The target is an FAD synthase protein from Nitrososphaerota, possibly a single domain of it.

Target sequence: MLKSSKRVILSSIYVSQIDGTNPIERIKEKTAWSDDQINSEIDDLIKNQFVNEDKKSLTESGRSSLKVVLAGGVFDIIHPGHIYTLNAAKELGDVLVVVVATDNTTVKMKKRQPLHSQEQRQELVNSLSMVDLCLIGQEEKKSI

Starting nanobody, numbered sequentially along its chain: EVQLVESGGGLVQAGGSLRLSCVASGITDSLLFMAWYRQPPGNERDWVATILNDATKYADSVKGRFTVSRDNAKNTLYLQMNSLEPEDTATYYCWDIQRNIWGQGTLVTVSS

Backbone model:
């Protein structure tokens, strides 16, 4: 099992592929490493076939080495119970992806309008330190 | 082998709409984890949107104007682009994140 430092790099590249952020900047935010140290670790992961040569994507082996935890909810007004639950979810894996319910789904579930829009709820949840990525769920639209 | 083919690009006036398609072939499972990117002329590729299962995220520059959807029965990913602006001019690519496979791209030109 890969240990801490390489898992931070792999998870950072994984999330950057999904949300369009720069993987090096994400790694710098999570570590105190220099650019040289980060690049050296990435080069080693490329050599071991966990990271592709573009330094921006994972191989199938790299992706399969990570545990991705998926959590869902409305998250309208974030309270300590949410934080406890999200921290517990993060401890189960390497990447925590949270899906917030749409406004319409929230009305169906809660029988009232949420106080924050789905975009605002996504932004707020995405700012939490244990949340690696926050997405908005899809509505039930079947045709395109 | 999985292959992705984008279509639906073309010339459109500002304020107009286009729907892009990304058709996958060789798929034996789902298009679970996909993204749209775009490359404006003379610039680097920019992230546009990501879809994981039914969940989405959009770049700030396209929020409210672009919508990603998926038709699993047709193995097709869609990008509905409304209220197009000249800055949306780019070659648009779909990307299978899980398999690291890109399509060949479809050109969108938005005239003023």

All structures and binding effects described here are computed predictions, not measurements.

## Variant 1: positions 50 and 51

With the starting nanobody as the reference, two CDR2 residues change: Thr50 to Val and Ile51 to Ser. Thr50 rests against target Ile18 and hydrogen bonds to its backbone, while Ile51 only grazes target Gln138.

The variant is predicted to bind more weakly, and its position on the target is uncertain. Valine resembles threonine in shape but lacks the hydroxyl, so a lost hydrogen bond may contribute.

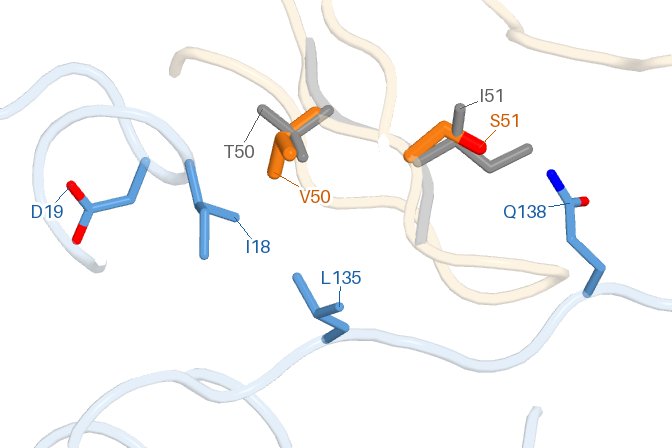
Thr50 to Val and Ile51 to Ser are overlaid on the reference pose, with old side chains in gray, new ones in orange, and target Ile18, Asp19, Leu135 and Gln138 in blue. Here and below, any dashes link polar atoms that lie close in one sampled model; the text goes by what most predictions agree on, which may be fewer bonds.

## Variant 2: positions 95 and 100

The mutations are Trp95 to Tyr and Asn100 to Asp, both in CDR3. Trp95 lies against target Gln17, and Asn100 just reaches target Asn52.

Predicted affinity falls sharply, and no reliable complex emerges. The smaller ring may cover Gln17 less well, or the new negative charge may be poorly accommodated.

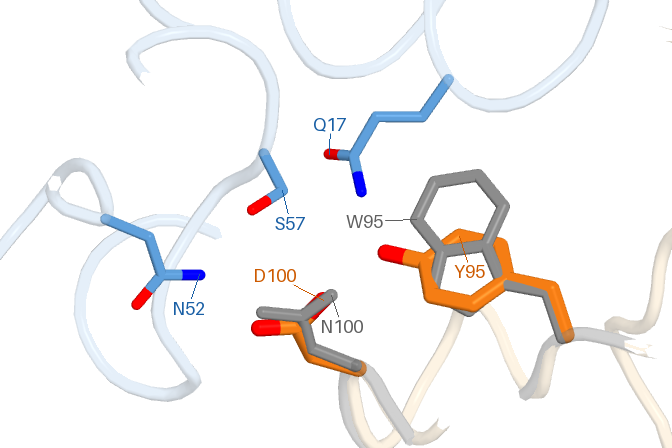
Trp95 to Tyr and Asn100 to Asp are overlaid on the reference pose near target Gln17, Asn52 and Ser57.

## Variant 3: positions 55 and 95

Ala55 to Ile enlarges a side chain that meets target Val99 and Leu135, while Trp95 to Ala removes the ring beside target Gln17.

The predicted effect is negative. Without a dependable structure, crowding at position 55 and lost packing at position 95 both remain plausible causes.

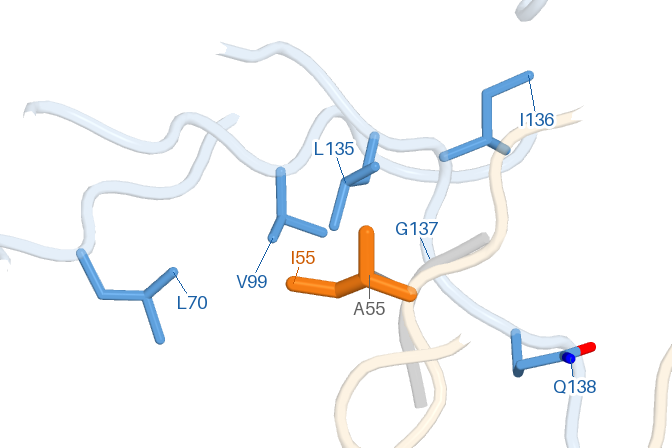
Ala55 to Ile is superimposed on the reference pose beside target Leu70, Val99 and Leu135.

## Variant 4: positions 57 and 100

Lys57 to Arg alters a CDR2 residue lying against target Leu135. It comes with Asn100 to Ser, at the marginal contact with target Asn52.

This variant is expected to be a weaker binder. Its contacts are unresolved, but arginine preserves the positive charge, so any penalty at position 57 may come from its broader tip.

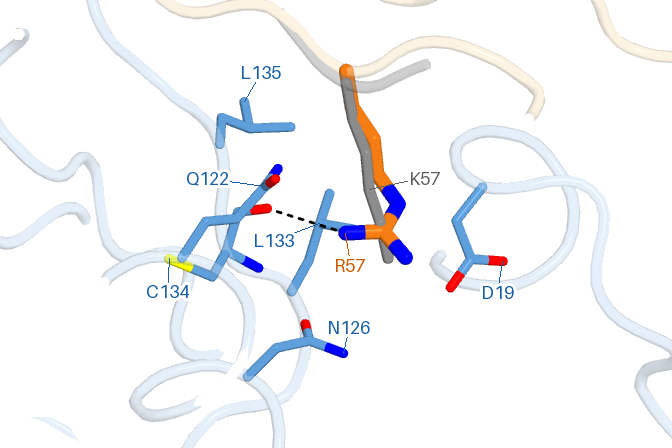
Lys57 to Arg is shown with target Asp19, Gln122 and Leu135.

## Variant 5: positions 33 and 97

Phe33 to Met in CDR1 accompanies Ile97 to Leu in CDR3. Both original residues touch target Ile18, and Phe33 also meets target Tyr14.

Predicted affinity falls, and the binder cannot be placed with confidence. Both replacements are hydrophobic, which suggests that shape also matters along this target helix.

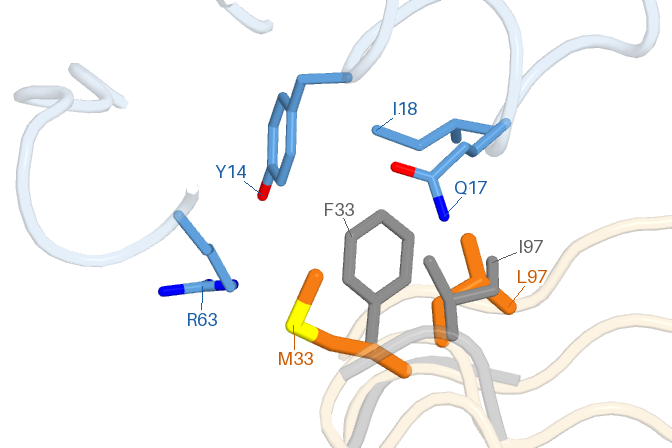
Phe33 to Met and Ile97 to Leu are overlaid on the reference pose near target Tyr14, Ile18 and Arg63.

## Variant 6: positions 51 and 57

Ile51 to Ser is now paired with Lys57 to Met. The isoleucine brushes target Gln138, and the lysine contacts target Leu135.

The pair is predicted to be damaging. Methionine might seem a natural partner for leucine, and no trustworthy pose explains the result. Serine, also present in variant 1, may support the CDR2 loop less well than isoleucine.

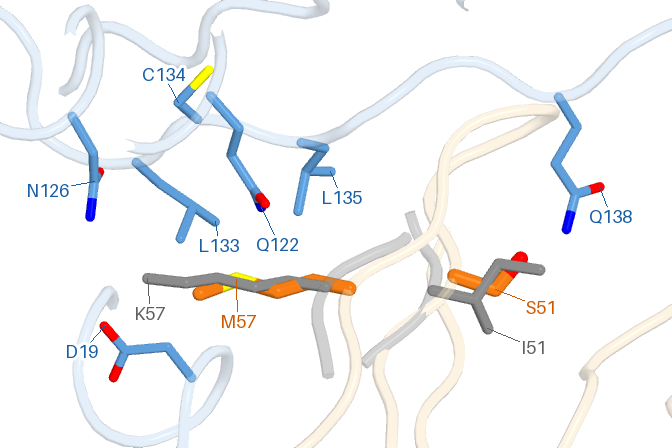
Ile51 to Ser and Lys57 to Met appear with target Asp19, Leu135 and Gln138.

## Variant 7: positions 97 and 99

Ile97 to Ala trims a side chain that touches target Ile18. Arg99 to Ser changes a CDR3 residue with no persistent target contact.

The mutations are predicted to be tolerated, with about the same affinity, and the reference is retained. The Ala97 backbone hydrogen bonds to target Arg63, while Ser99 finds no steady partner. Binder Leu52 gains contact with target Leu70, and binder Asn100 bonds to the backbone of target Leu58 and Thr59. However, the backbone bond between binder Thr56 and target Ile136 disappears, so gains and losses may cancel.

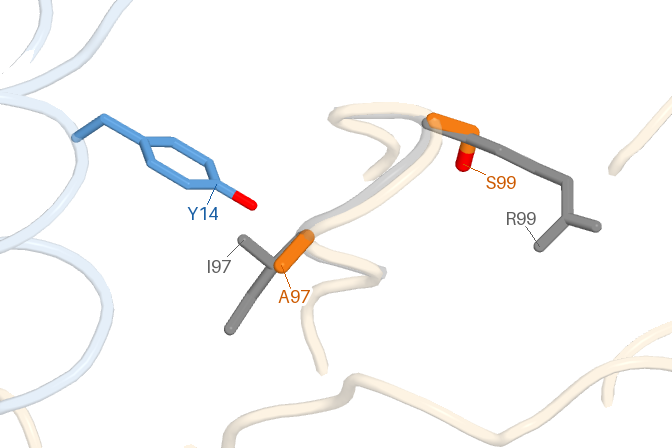
Ile97 to Ala and Arg99 to Ser are shown near target Tyr14, with the reference overlaid on the new pose.

## Variant 8: positions 56 and 100

This variant combines Thr56 to Ser with Asn100 to Tyr. Thr56 shares a backbone hydrogen bond with target Ile136, and Asn100 lightly touches target Asn52.

Binding is predicted to weaken, and the docking is uncertain. Serine could make the same backbone bond, so the missing methyl group or the bulky tyrosine may be responsible.

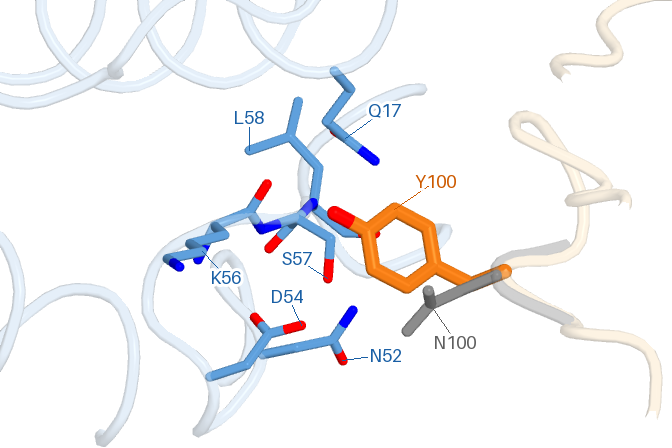
Asn100 to Tyr is superimposed on the reference pose near target Asn52, Lys56 and Leu58.

## Variant 9: positions 57 and 97

Lys57 to Gln is combined with Ile97 to Ala. The original side chains lie against target Leu135 and Ile18, respectively.

The variant is predicted to bind much more tightly and becomes the reference, carrying both mutations forward. Gln57 keeps the Leu135 contact, and the Ala97 backbone hydrogen bonds to target Tyr14 and Arg63. Binder Leu52 adds target Leu70 and Val97, and binder Asn100 bonds to the backbone of target Leu58.

Alanine may let CDR3 approach more closely, while uncharged glutamine may suit the edge of a hydrophobic patch. Comparison with variant 7 hints that Gln57 matters, but the two also differ at position 99.

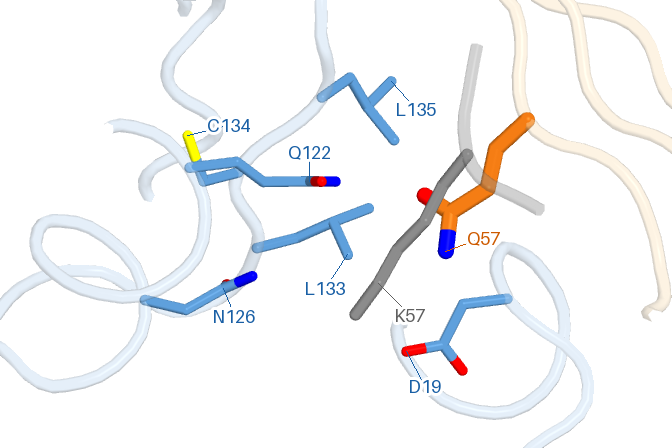
Lys57 to Gln is shown with target Asp19, Gln122, Leu133 and Leu135.

## Variant 10: positions 52 and 55

The mutations are Leu52 to Val and Ala55 to Val. Leu52 reaches Leu70, Val97 and Leu135 on the target's strands, and Ala55 meets target Val99 and Leu135.

The predicted effect is strongly negative, with no well-defined complex. Valine shortens one side chain and widens the other, and either change could spoil a close hydrophobic fit.

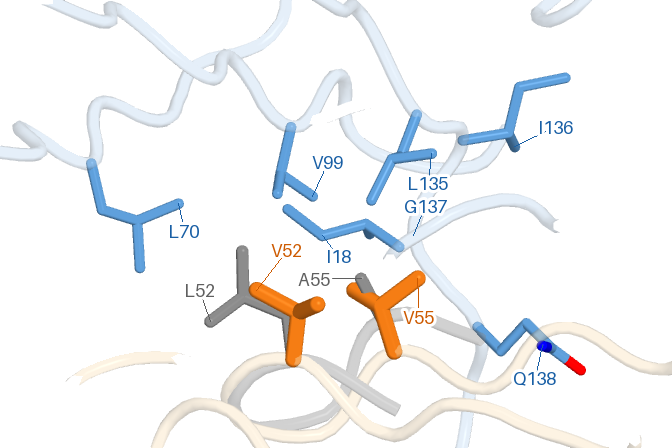
Leu52 to Val and Ala55 to Val appear beside target Leu70, Val99 and Leu135.

## Variant 11: positions 54 and 56

Asp54 to Glu and Thr56 to His alter two residues that now rest against target Gln138. Asp54 also shares a backbone hydrogen bond with it.

A weaker binder is expected. Glu54 keeps the backbone bond but loses the packing, while His56 touches Gln138 and forms a backbone bond with target Ile136. The added bond apparently does not make up for a poorer fit.

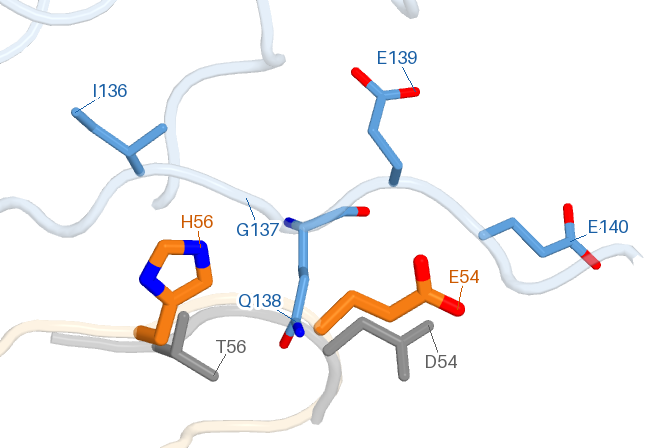
Asp54 to Glu and Thr56 to His are shown along target Ile136 through Glu140.

## Variant 12: positions 56 and 95

Thr56 to Trp is paired with Trp95 to Leu. In the reference, Thr56 contacts target Gln138, and Trp95 spans target Tyr14, Gln17 and Ile18.

Predicted affinity falls steeply, and the new contacts cannot be assigned. Leucine probably cannot replace the broad indole surface, and tryptophan may be too large for position 56.

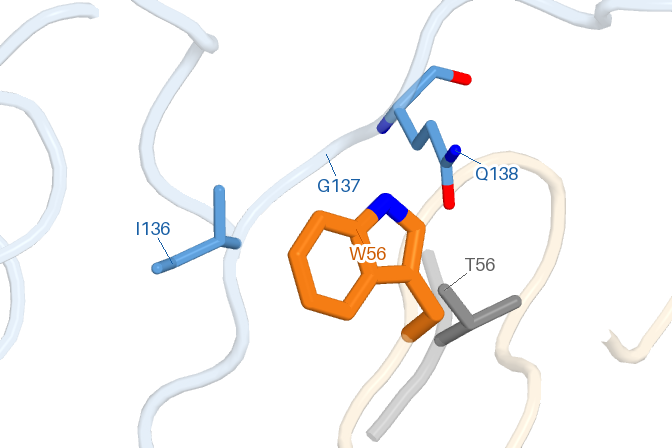
Thr56 to Trp appears beside target Ile136, Gly137 and Gln138.

## Variant 13: positions 50 and 56

Two threonines change: Thr50 to Trp and Thr56 to Leu. The first touches target Ile18 and bonds to its backbone, while the second lies against target Gln138.

The combination is predicted to be highly damaging and yields no reliable pose. As in variant 1, position 50 loses its hydroxyl, and here the added bulk may also obstruct the interface.

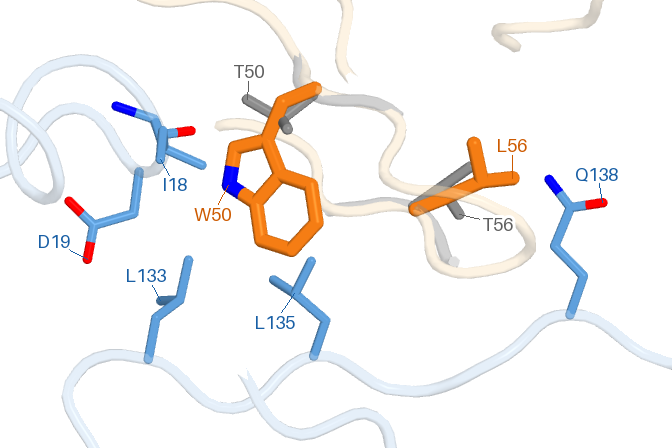
Thr50 to Trp and Thr56 to Leu are overlaid on the reference pose near target Ile18, Leu135 and Gln138.

## Variant 14: positions 52 and 100

Leu52 to Asp changes the residue facing target Leu70, Val97 and Leu135. Asn100 to Leu replaces one that touches target Arg63 and bonds to the backbone of target Leu58 and Thr59.

The variant is predicted to bind far more weakly. Its placement is unclear, but burying a carboxylate among hydrophobic side chains is generally costly. The contribution of Leu100 cannot be separated.

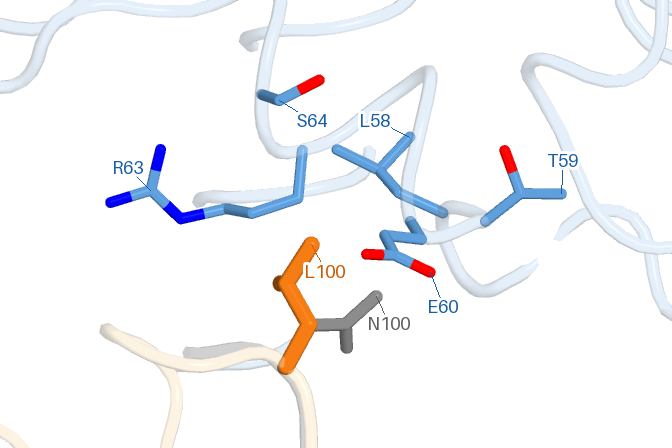
Asn100 to Leu is superimposed on the reference pose near target Leu58, Thr59, Glu60 and Arg63.

## Variant 15: positions 99 and 100

Arg99 to Ser is combined with Asn100 to Val. Arg99 has no steady target partner, whereas Asn100 bonds to the backbone of target Leu58 and Thr59 and lies against target Arg63.

Predicted affinity rises greatly, and both mutations pass into the new reference. Val100 gives up the hydrogen bonds and nestles against target Glu60 and Arg63, while Ser99 makes no lasting contact. Binder Phe33 loses target Tyr14, and binder Leu52 loses target Leu70.

Charged side chains have nonpolar stems, which may suit a compact valine. Removing Arg99 could also affect the loop's charge or shape, so neither mutation earns sole credit.

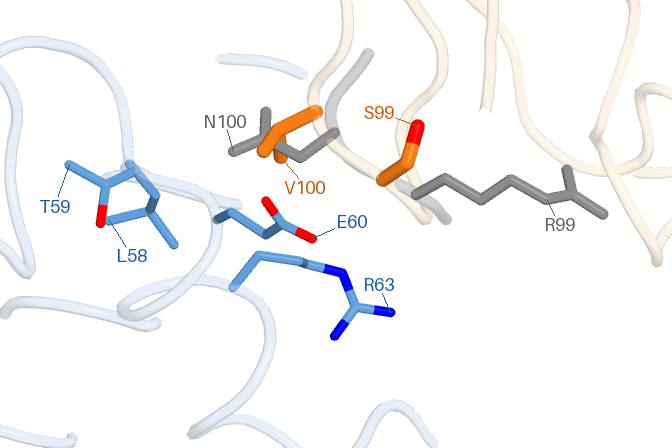
Arg99 to Ser and Asn100 to Val are shown with target Leu58, Thr59, Glu60 and Arg63.

## Variant 16: positions 33 and 95

Phe33 to Lys and Trp95 to Tyr replace two aromatic residues that contact target Ile18. Trp95 also touches target Gln17.

This variant is expected to be a much weaker binder, and its pose is undetermined. Lysine may bring an unfavorable charge beside Ile18, and tyrosine, as in variant 2, offers less surface than tryptophan.

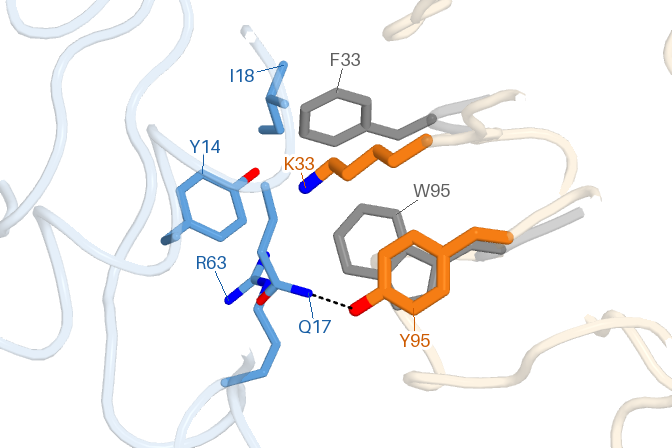
Phe33 to Lys and Trp95 to Tyr appear with target Tyr14, Gln17, Ile18 and Arg63.

## Variant 17: positions 51 and 54

Ile51 to Tyr is paired with Asp54 to Arg. Ile51 has no stable target contact in this reference, while Asp54 rests against target Gln138 and shares a backbone bond with it.

The predicted effect is large and negative. Tyr51 only skims Gln138, and Arg54 keeps the bond without the packing. Binder Phe33 regains target Tyr14 and the backbone of binder Val68 bonds to Gln138, but binder Trp95 loses target Ile18. Lost packing, or repulsion between Arg54 and target Lys141, may contribute, though the contacts do not clearly explain so large a change.

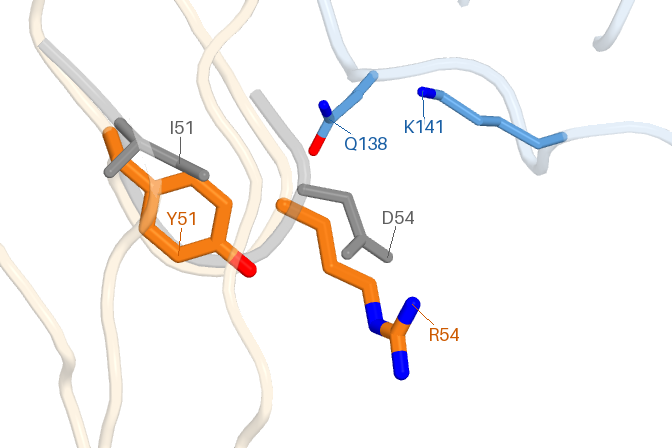
Ile51 to Tyr and Asp54 to Arg are shown near target Gln138 and Lys141.

## The resulting design

Variant 15 is the best design overall and is predicted to bind much more tightly than the starting nanobody, with a confidently modelled interface. It carries Lys57 to Gln, Ile97 to Ala, Arg99 to Ser and Asn100 to Val.

Final sequence: EVQLVESGGGLVQAGGSLRLSCVASGITDSLLFMAWYRQPPGNERDWVATILNDATQYADSVKGRFTVSRDNAKNTLYLQMNSLEPEDTATYYCWDAQSVIWGQGTLVTVSS

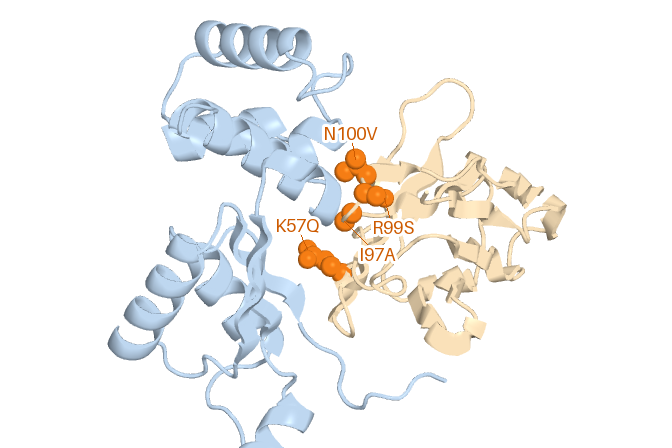
The final complex is shown with the target in pale blue, the binder in pale orange and the mutated side chains as orange spheres.

The predictions favor a binder that surrounds target Ile18 with the aromatic Phe33, Trp47 and Trp95 and the small, hydroxyl-bearing Thr50. Trp47 and Thr50 also hydrogen bond to its backbone. In the framework, Tyr37 bonds to the backbone of target Gln17 and Glu44 forms a salt bridge with target Lys56, although no variant tests the framework contacts.

Against target Val97, Val99 and Leu135, the favored CDR2 offers hydrophobic Leu52, small Ala55 and neutral, polar Gln57, with the short Asp54 and Thr56 beside target Gln138. In CDR3, the favored combination is a small Ala97 whose backbone reaches target Tyr14 and Arg63, serine at 99, and a compact, nonpolar Val100 against target Glu60 and Arg63.

The predictions argue against charge at binder positions 33 and 52, a smaller residue at 95, loss of the hydroxyl at 50, replacement of Ile51, and extra bulk at 54 through 56. Because every variant changes two residues, these preferences are inferences from pairs of mutations.